# Substitutions in a minibinder against a bacterial PUA-like domain protein

The target is a predicted RNA-binding protein from bacteria that contains a PUA-like domain.

Target sequence: MNYWLMKSEPDVYSWDDLVRDKKTVWEGVRNYQARNNLKAMKKGDLAFFYHSNEGKAIVGIAKIVKEHYPDPTDNEWSVVDISPDKKLKTPITLAQIKSDKRLTDMALVRVSRLSVQPVKKEEFDMVIALSEGK

Starting binder sequence: DEEREREIIERNIRGLAAYLREFAKYIRNLREYAEEGDEEEMRRHLRDLRQFLEAFGRFLRRMARDLRAMQ

Computed backbone of the complex, before any changes:
Amino acid sequence: MNYWLMKSEPDVYSWDDLVRDKKTVWEGVRNYQARNNLKAMKKGDLAFFYHSNEGKAIVGIAKIVKEHYPDPTDNEWSVVDISPDKKLKTPITLAQIKSDKRLTDMALVRVSRLSVQPVKKEEFDMVIALSEGK
Amino acid sequence: DEEREREIIERNIRGLAAYLREFAKYIRNLREYAEEGDEEEMRRHLRDLRQFLEAFGRFLRRMARDLRAMQ
Repeated sequence: MNYWLMKSEPDVYSWDDLVRDKKTVWEGVRNYQARNNLKAMKKGDLAFFYHSNEGKAIVGIAKIVKEHYPDPTDNEWSVVDISPDKKLKTPITLAQIKSDKRLTDMALVRVSRLSVQPVKKEEFDMVIALSEGK
Repeated sequence: DEEREREIIERNIRGLAAYLREFAKYIRNLREYAEEGDEEEMRRHLRDLRQFLEAFGRFLRRMARDLRAMQ
């Protein structure tokens, strides 16, 4: 099982929108590294849902429910389908992650420009523990 | 026919918006990469940008064809 992080601008598509829709096509990726990450996802993988821009925080966990297929707006690109899995008990901000020495190697900190990123299992578990006050 | 044309326009608008968002990221990050001074990383970014622009160009030509077909 692999773990990921996916960035969304909350004014465009928020965690609450995903919960309302129950499933969405994660379309519009036009970065080759991000596309390669989408292609590496397996059904059942978990992904942090990260609000970028004004909200800069991990707010929930999504699940990959359909593996990669061509983007309907341009078949040179790829999409996956995701569903909400669980809202974090407490959002974990980018600032919190940057201040925690155990998490400073996260791709979210190192490769801030990448909208679909791998997350190590250890990092995934630590963020959840932080959200739960542990 | 009108419904199909509307679908084609909407699909092209979403695709265009996706390319424009990524292009804006390239513009915002260009100065940052240049100032870091890592020549290998800069070459990789320029290669990625070139590939991106080529894909964007193919998309724009397809969009132009779609629009011409509606006249």

All structures and outcomes here are computed predictions, and none has been tested by experiment.

## The binder's first helix, facing target E9 and E27 to R30

What does R21K, on the binder's first helix, do to the starting design?

Result: Predicted binding is about the same. Binder R21 only grazes target G28, whereas the lysine forms a salt bridge with target E9. The new charge pair brings no clear benefit, so the starting design remains the parent, meaning the best design so far, from which each mutant is made and against which it is judged.

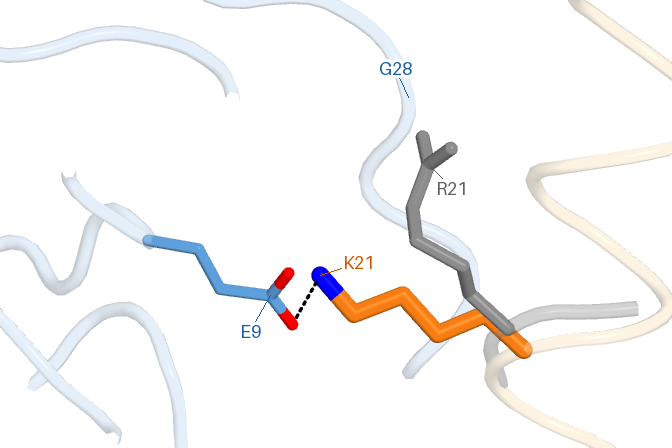
R21K beside target E9 and G28, with the old side chain in gray, the new one in orange and target residues in blue. In every panel, a dashed line is a polar contact in that particular model; the discussion ignores those that don't recur across predictions.

How does R11Q+A18E, on the same helix, compare with the parent?

Result: The pair is expected neither to help nor to hurt. Binder R11 rests against target P72 and T73, which glutamine hardly reaches. Binder A18 lies on target G28 and R30; glutamate keeps only the G28 contact and puts its negative charge near target E27. New contacts elsewhere, including a salt bridge from binder R28 to target E9, may offset these costs. Neither substitution is kept.

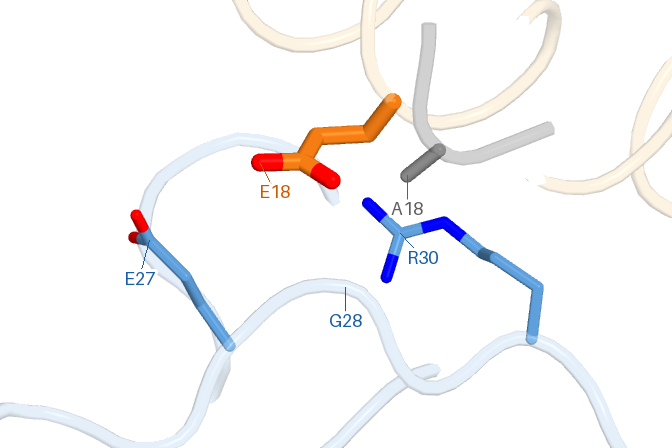
A18E with target E27, G28 and R30.

What happens with two conservative substitutions, E22D+E32Q?

Result: The mutant is predicted to bind much like the parent, which stays. Binder E22 packs against target R30 and N31 and hydrogen bonds to N31. The shorter aspartate still touches R30 and bonds to its backbone instead. Binder position 32 has no lasting target contact in either form. Elsewhere, one salt bridge forms and another breaks.

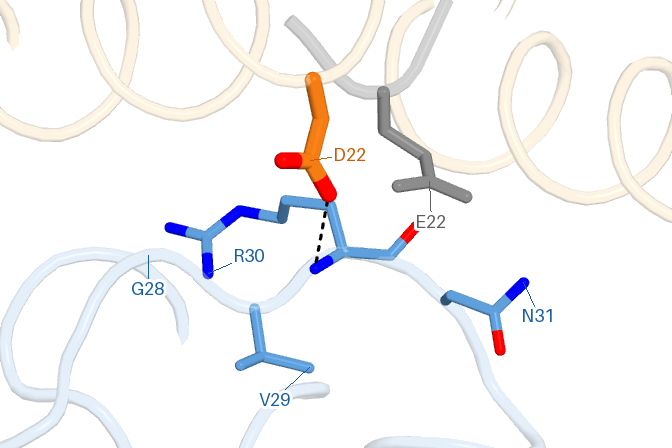
E22D along the target loop from G28 to N31.

What does a glycine in each helix, A18G+R44G, do?

Result: It is predicted to strengthen binding, and this mutant becomes the parent. The substituted sites do not explain why: binder G18 gives up alanine's packing, and position 44 merely trades a faint touch on target Q33 for one on R113. Elsewhere, binder K25 and R28 engage target E9 and binder Y26 bonds to the backbone of target R30, while binder R14 loses its salt bridge to target E27. The helices may settle differently, but neither glycine can be credited alone.

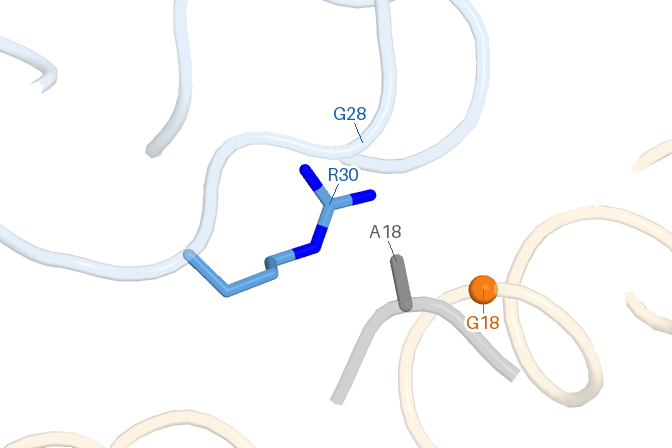
A18G next to target G28 and R30.

Does trimming a glutamate with E22A matter?

Result: Little changes in predicted binding, so E22 stays. In this parent the binder's glutamate lies against target G28 and R30, and alanine retains the R30 contact. The acidic group therefore appears dispensable here.

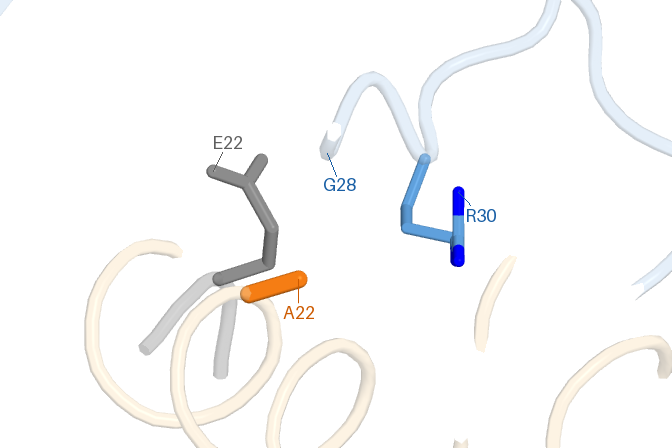
E22A with target G28 and R30.

How does R14K+G18I, one helical turn apart, fare?

Result: The mutant is predicted to bind more tightly and becomes the parent. Binder R14 only brushes target T73, but lysine packs against it and forms a salt bridge with target E27. At binder position 18, isoleucine covers target G28 and R30, where glycine makes no steady contact. A target glycine leaves its backbone exposed, which plausibly suits a nonpolar side chain. Either substitution, or both, may supply the gain.

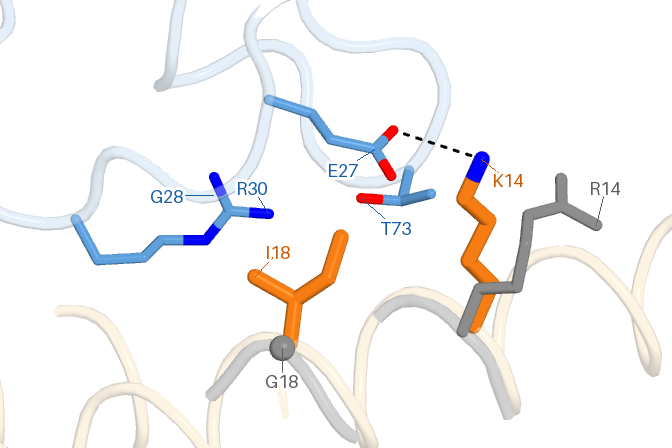
R14K+G18I with target E27, G28, R30 and T73.

## Both helices, between target T73, W77 and R113

What follows from replacing two positive residues with K14D+R58N?

Result: This pair is expected to hurt and is dropped. Aspartate at binder position 14 loses the salt bridge to target E27 and most of the contact with T73. On the second helix, asparagine loses binder R58's hydrogen bond to target Y32 and salt bridge to E76. Both acidic target residues lose a partner, so this mutant alone cannot show which loss matters.

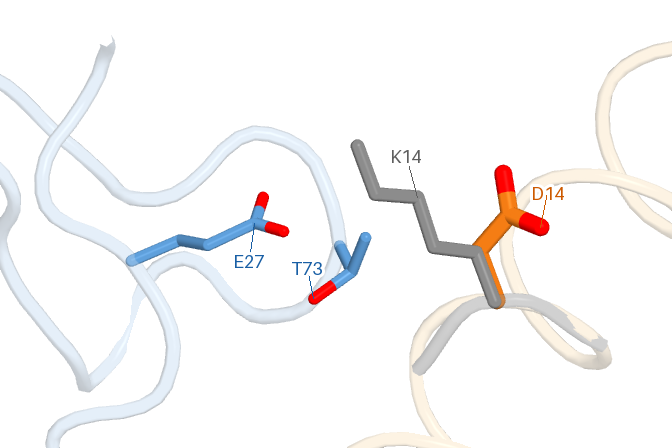
K14D near target E27 and T73.

What is the effect of R47Y on the second helix?

Result: No real change in binding is predicted, and the parent stands. Binder R47 sits close to the like charge of target R113. Tyrosine removes that pairing but finds no steady contact of its own. The repulsion is perhaps mild, since flexible arginines can turn toward water.

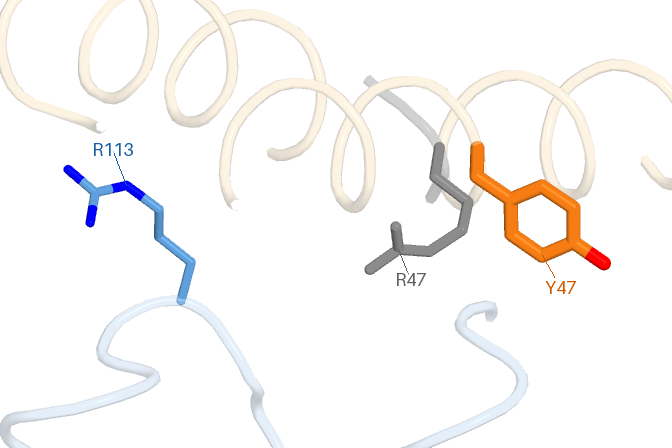
R47Y and target R113.

How do two larger side chains, D48Y+A55L, affect the second helix's contacts?

Result: They are predicted to weaken binding greatly and are not kept. Binder D48 hydrogen bonds to target N31 and forms a salt bridge with R113, while tyrosine only leans on R113. Binder A55 sits against target W77, and leucine touches Y32 as well. Some contacts appear elsewhere, but binder Y19 loses its hydrogen bond to target D74 and binder E22 loses its packing. The added bulk may shift the whole binder.

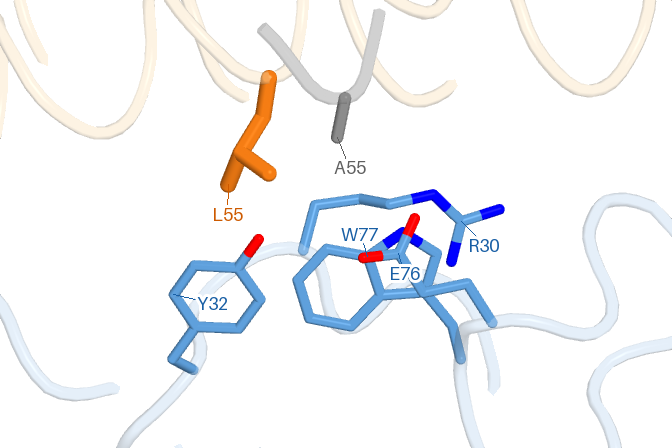
A55L among target R30, Y32, E76 and W77.

What about a smaller side chain on each helix, R11T+F52L?

Result: The mutant is predicted to bind more weakly, so the parent is retained. Threonine keeps contact with target T73 but not P72. Leucine still meets target R30, as binder F52 does, yet binder Y26 loses its hydrogen bond to the R30 backbone. The aromatic ring may support this region better, though the threonine could share the blame.

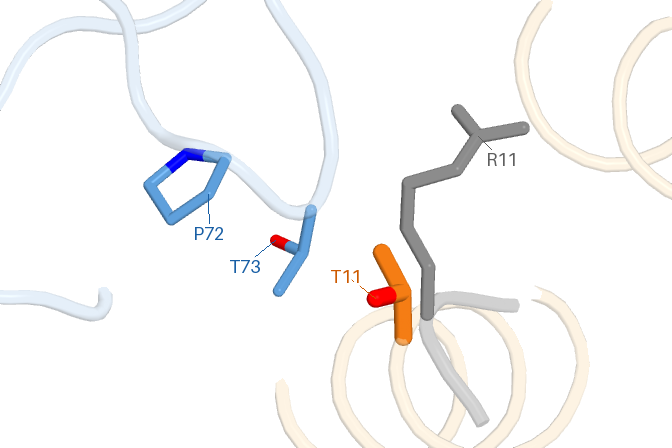
R11T beside target P72 and T73.

What does A55V do by itself?

Result: This small addition is expected to hurt a great deal, and alanine stays. Valine keeps the contact with target W77 and adds one with Y32, just as leucine does. More contact need not mean a better fit: the space beside these rings probably has room for little more than a methyl group. Valine's poorer fit to a helix may add to the cost.

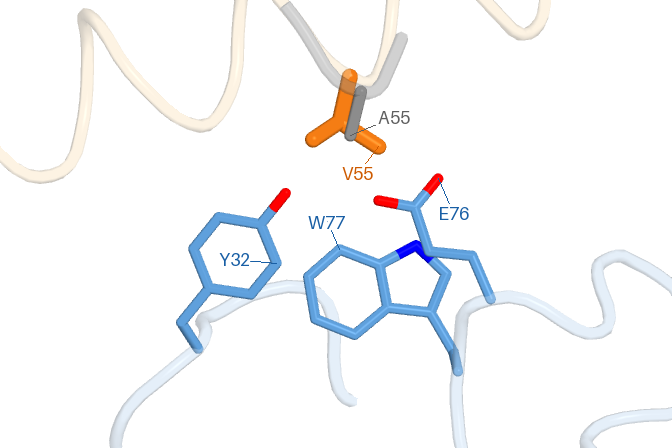
A55V with target Y32, E76 and W77.

What happens when E22K+D48L replaces two acidic residues?

Result: Far weaker binding is predicted, and the mutant is discarded. It cannot be placed reliably on the target, so its contacts are unknown. Leucine cannot reproduce binder D48's polar bonds to target N31 and R113, and lysine would bring positive charge near target R30. Either could contribute.

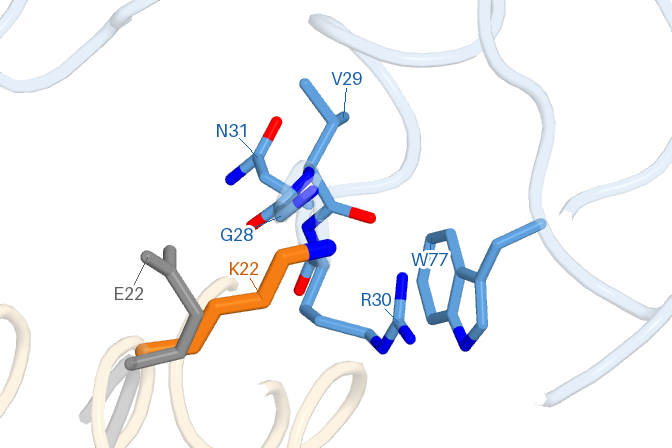
E22K, with the mutant laid onto the parent's pose, beside target G28 to N31 and W77.

How does a double charge reversal, R47E+R58E, turn out?

Result: Predicted binding stays about level, and the parent is unchanged. Neither glutamate holds a target contact. Binder position 47 no longer sets a positive charge by target R113, while position 58 loses its bonds to target Y32 and E76. These effects may cancel, or binder R58 may matter little, which would point to K14D as the costlier half of K14D+R58N.

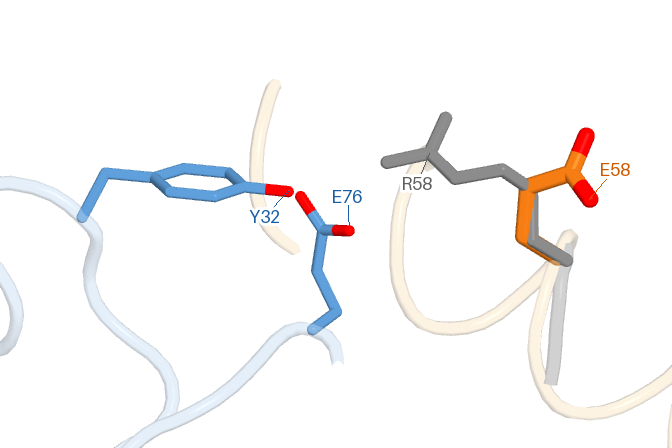
R58E near target Y32 and E76.

What comes of enlarging two first-helix residues with G15E+E22W?

Result: The pair is predicted to weaken binding sharply and is left behind. Binder G15 scarcely meets target T73; glutamate gains a salt bridge to target R30 but lies against the like-charged D74. Tryptophan spreads from binder E22's site on target G28 and R30 across V29 and N31, and bonds to the G28 backbone. Meanwhile, binder K25 and R28 lose contacts with target E9, and binder Y26 loses its bond to target R30. Making room for the larger residues may displace the helix.

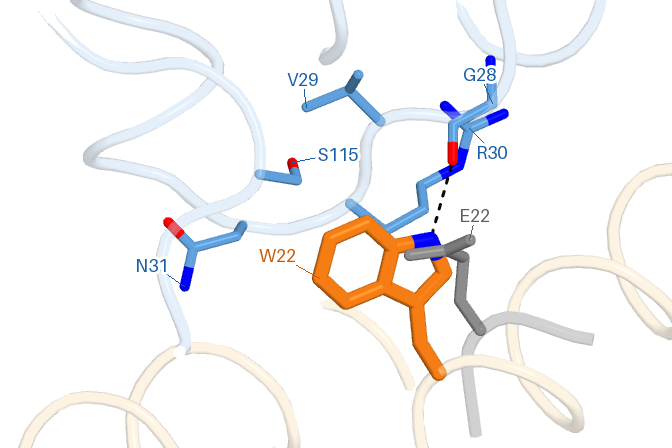
E22W with target G28 to N31 and S115.

## The rim at target V111 to R113

Does H45N, early in the second helix, make a difference?

Result: It is expected to help, and the mutant becomes the parent. Histidine and asparagine both only skim target R113, so direct contact does not explain the gain. Binder E41, a turn away, now packs against target V111. The smaller residue may let this end of the helix sit closer.

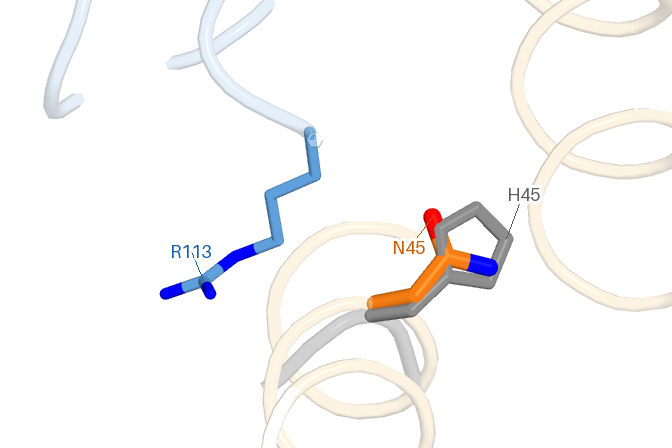
H45N beside target R113.

## Target R30 and the loop from P72 to W77

How does R11W+Y19V, which adds one aromatic side chain and removes another, perform?

Result: The mutant is predicted to bind more weakly and is not adopted. Tryptophan lies on target P72 and T73 much as arginine does. Binder Y19 packs against target R30 and D74 and hydrogen bonds to D74 and W77, whereas valine keeps just a glancing contact with R30. Binder R62 also loses its salt bridge to target E76. Losing the tyrosine's ring and hydroxyl is the likelier cause, though it is not tested alone.

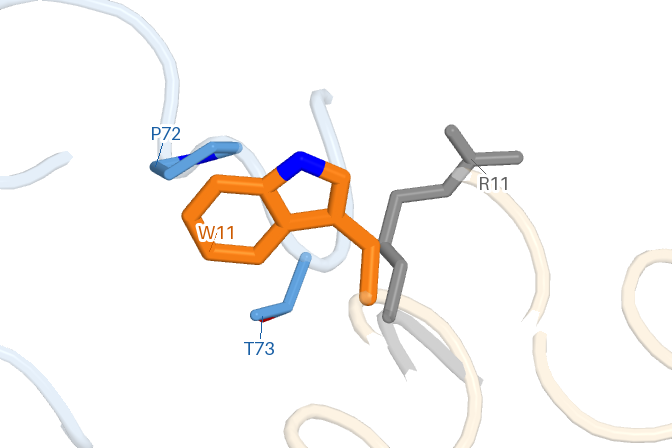
R11W with target P72 and T73.

What do two asparagines, R11N+F52N, do?

Result: They are expected to hurt badly, and neither is kept. Binder N11 largely lets go of target P72 and T73. Binder N52 replaces phenylalanine's packing on target R30 with a backbone hydrogen bond, while binder Y19, E22 and Y26 each lose a contact. Since the mutant containing R11Q tolerates a similar retreat, loss of the F52 ring is the more plausible cause.

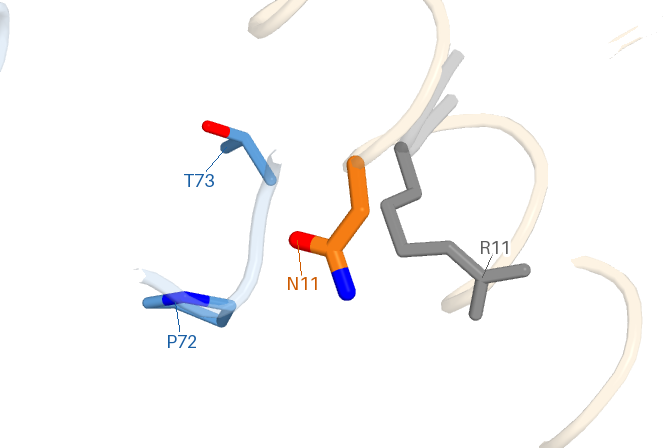
R11N near target P72 and T73.

What is the effect of E22R+F59H, one substitution on each helix?

Result: Together they are predicted to weaken binding, so the parent stays. Arginine keeps binder E22's contact with target R30, now a like charge, and loses G28. Histidine only brushes target T73 and D74, where binder F59 packs against D74. Binder K25 also leaves target E9 for N53. The two substitutions' shares cannot be separated.

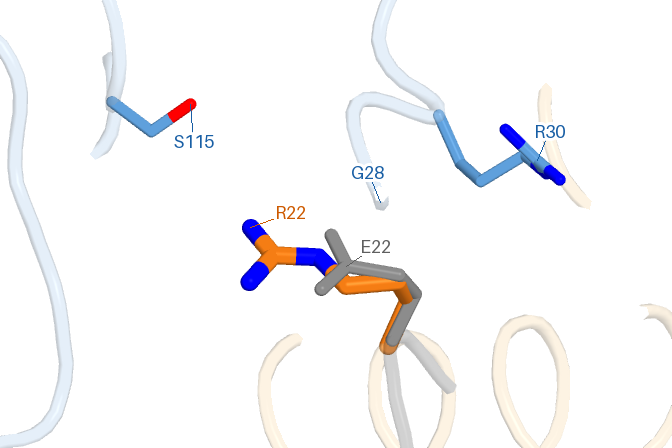
E22R with target G28, R30 and S115.

## The interface as a whole

The best design carries R14K+A18I+R44G+H45N, with position 18 reached by way of glycine. It is predicted to bind far more tightly than the starting design, and its interface is modelled with confidence.

Final binder sequence: DEEREREIIERNIKGLAIYLREFAKYIRNLREYAEEGDEEEMRGNLRDLRQFLEAFGRFLRRMARDLRAMQ

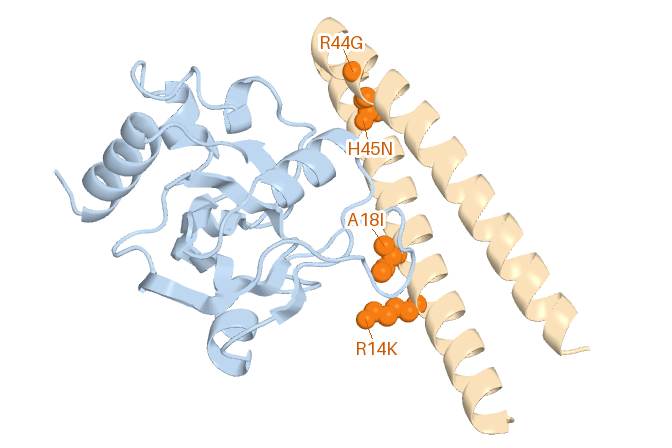
The final complex, with the target in pale blue, the binder in pale orange and side chains that differ from the start as orange spheres.

The predictions favor nonpolar and aromatic packing around target G28 and R30, supplied by binder I18, Y19 and F52, with Y19 also hydrogen bonding to target D74 and W77. Beside target W77, they favor a small alanine at binder position 55, the clearest preference from a single substitution.

Around this center, the favored design matches charges: binder K14 meets target E27, binder K25 and R28 meet target E9, and binder E41 and D48 meet target R113. Asparagine is preferred to histidine at binder position 45, while positions 21, 47 and 58 appear more forgiving.

The predictions argue against enlarging binder A55 and, on the evidence of paired substitutions only, against removing the rings at positions 19 and 52, replacing D48 with a bulky uncharged residue, or making position 14 acidic. Binder position 22 accepts glutamate, aspartate or alanine, but every mutant with lysine, arginine or tryptophan there, each carrying a second substitution, is predicted to bind more weakly.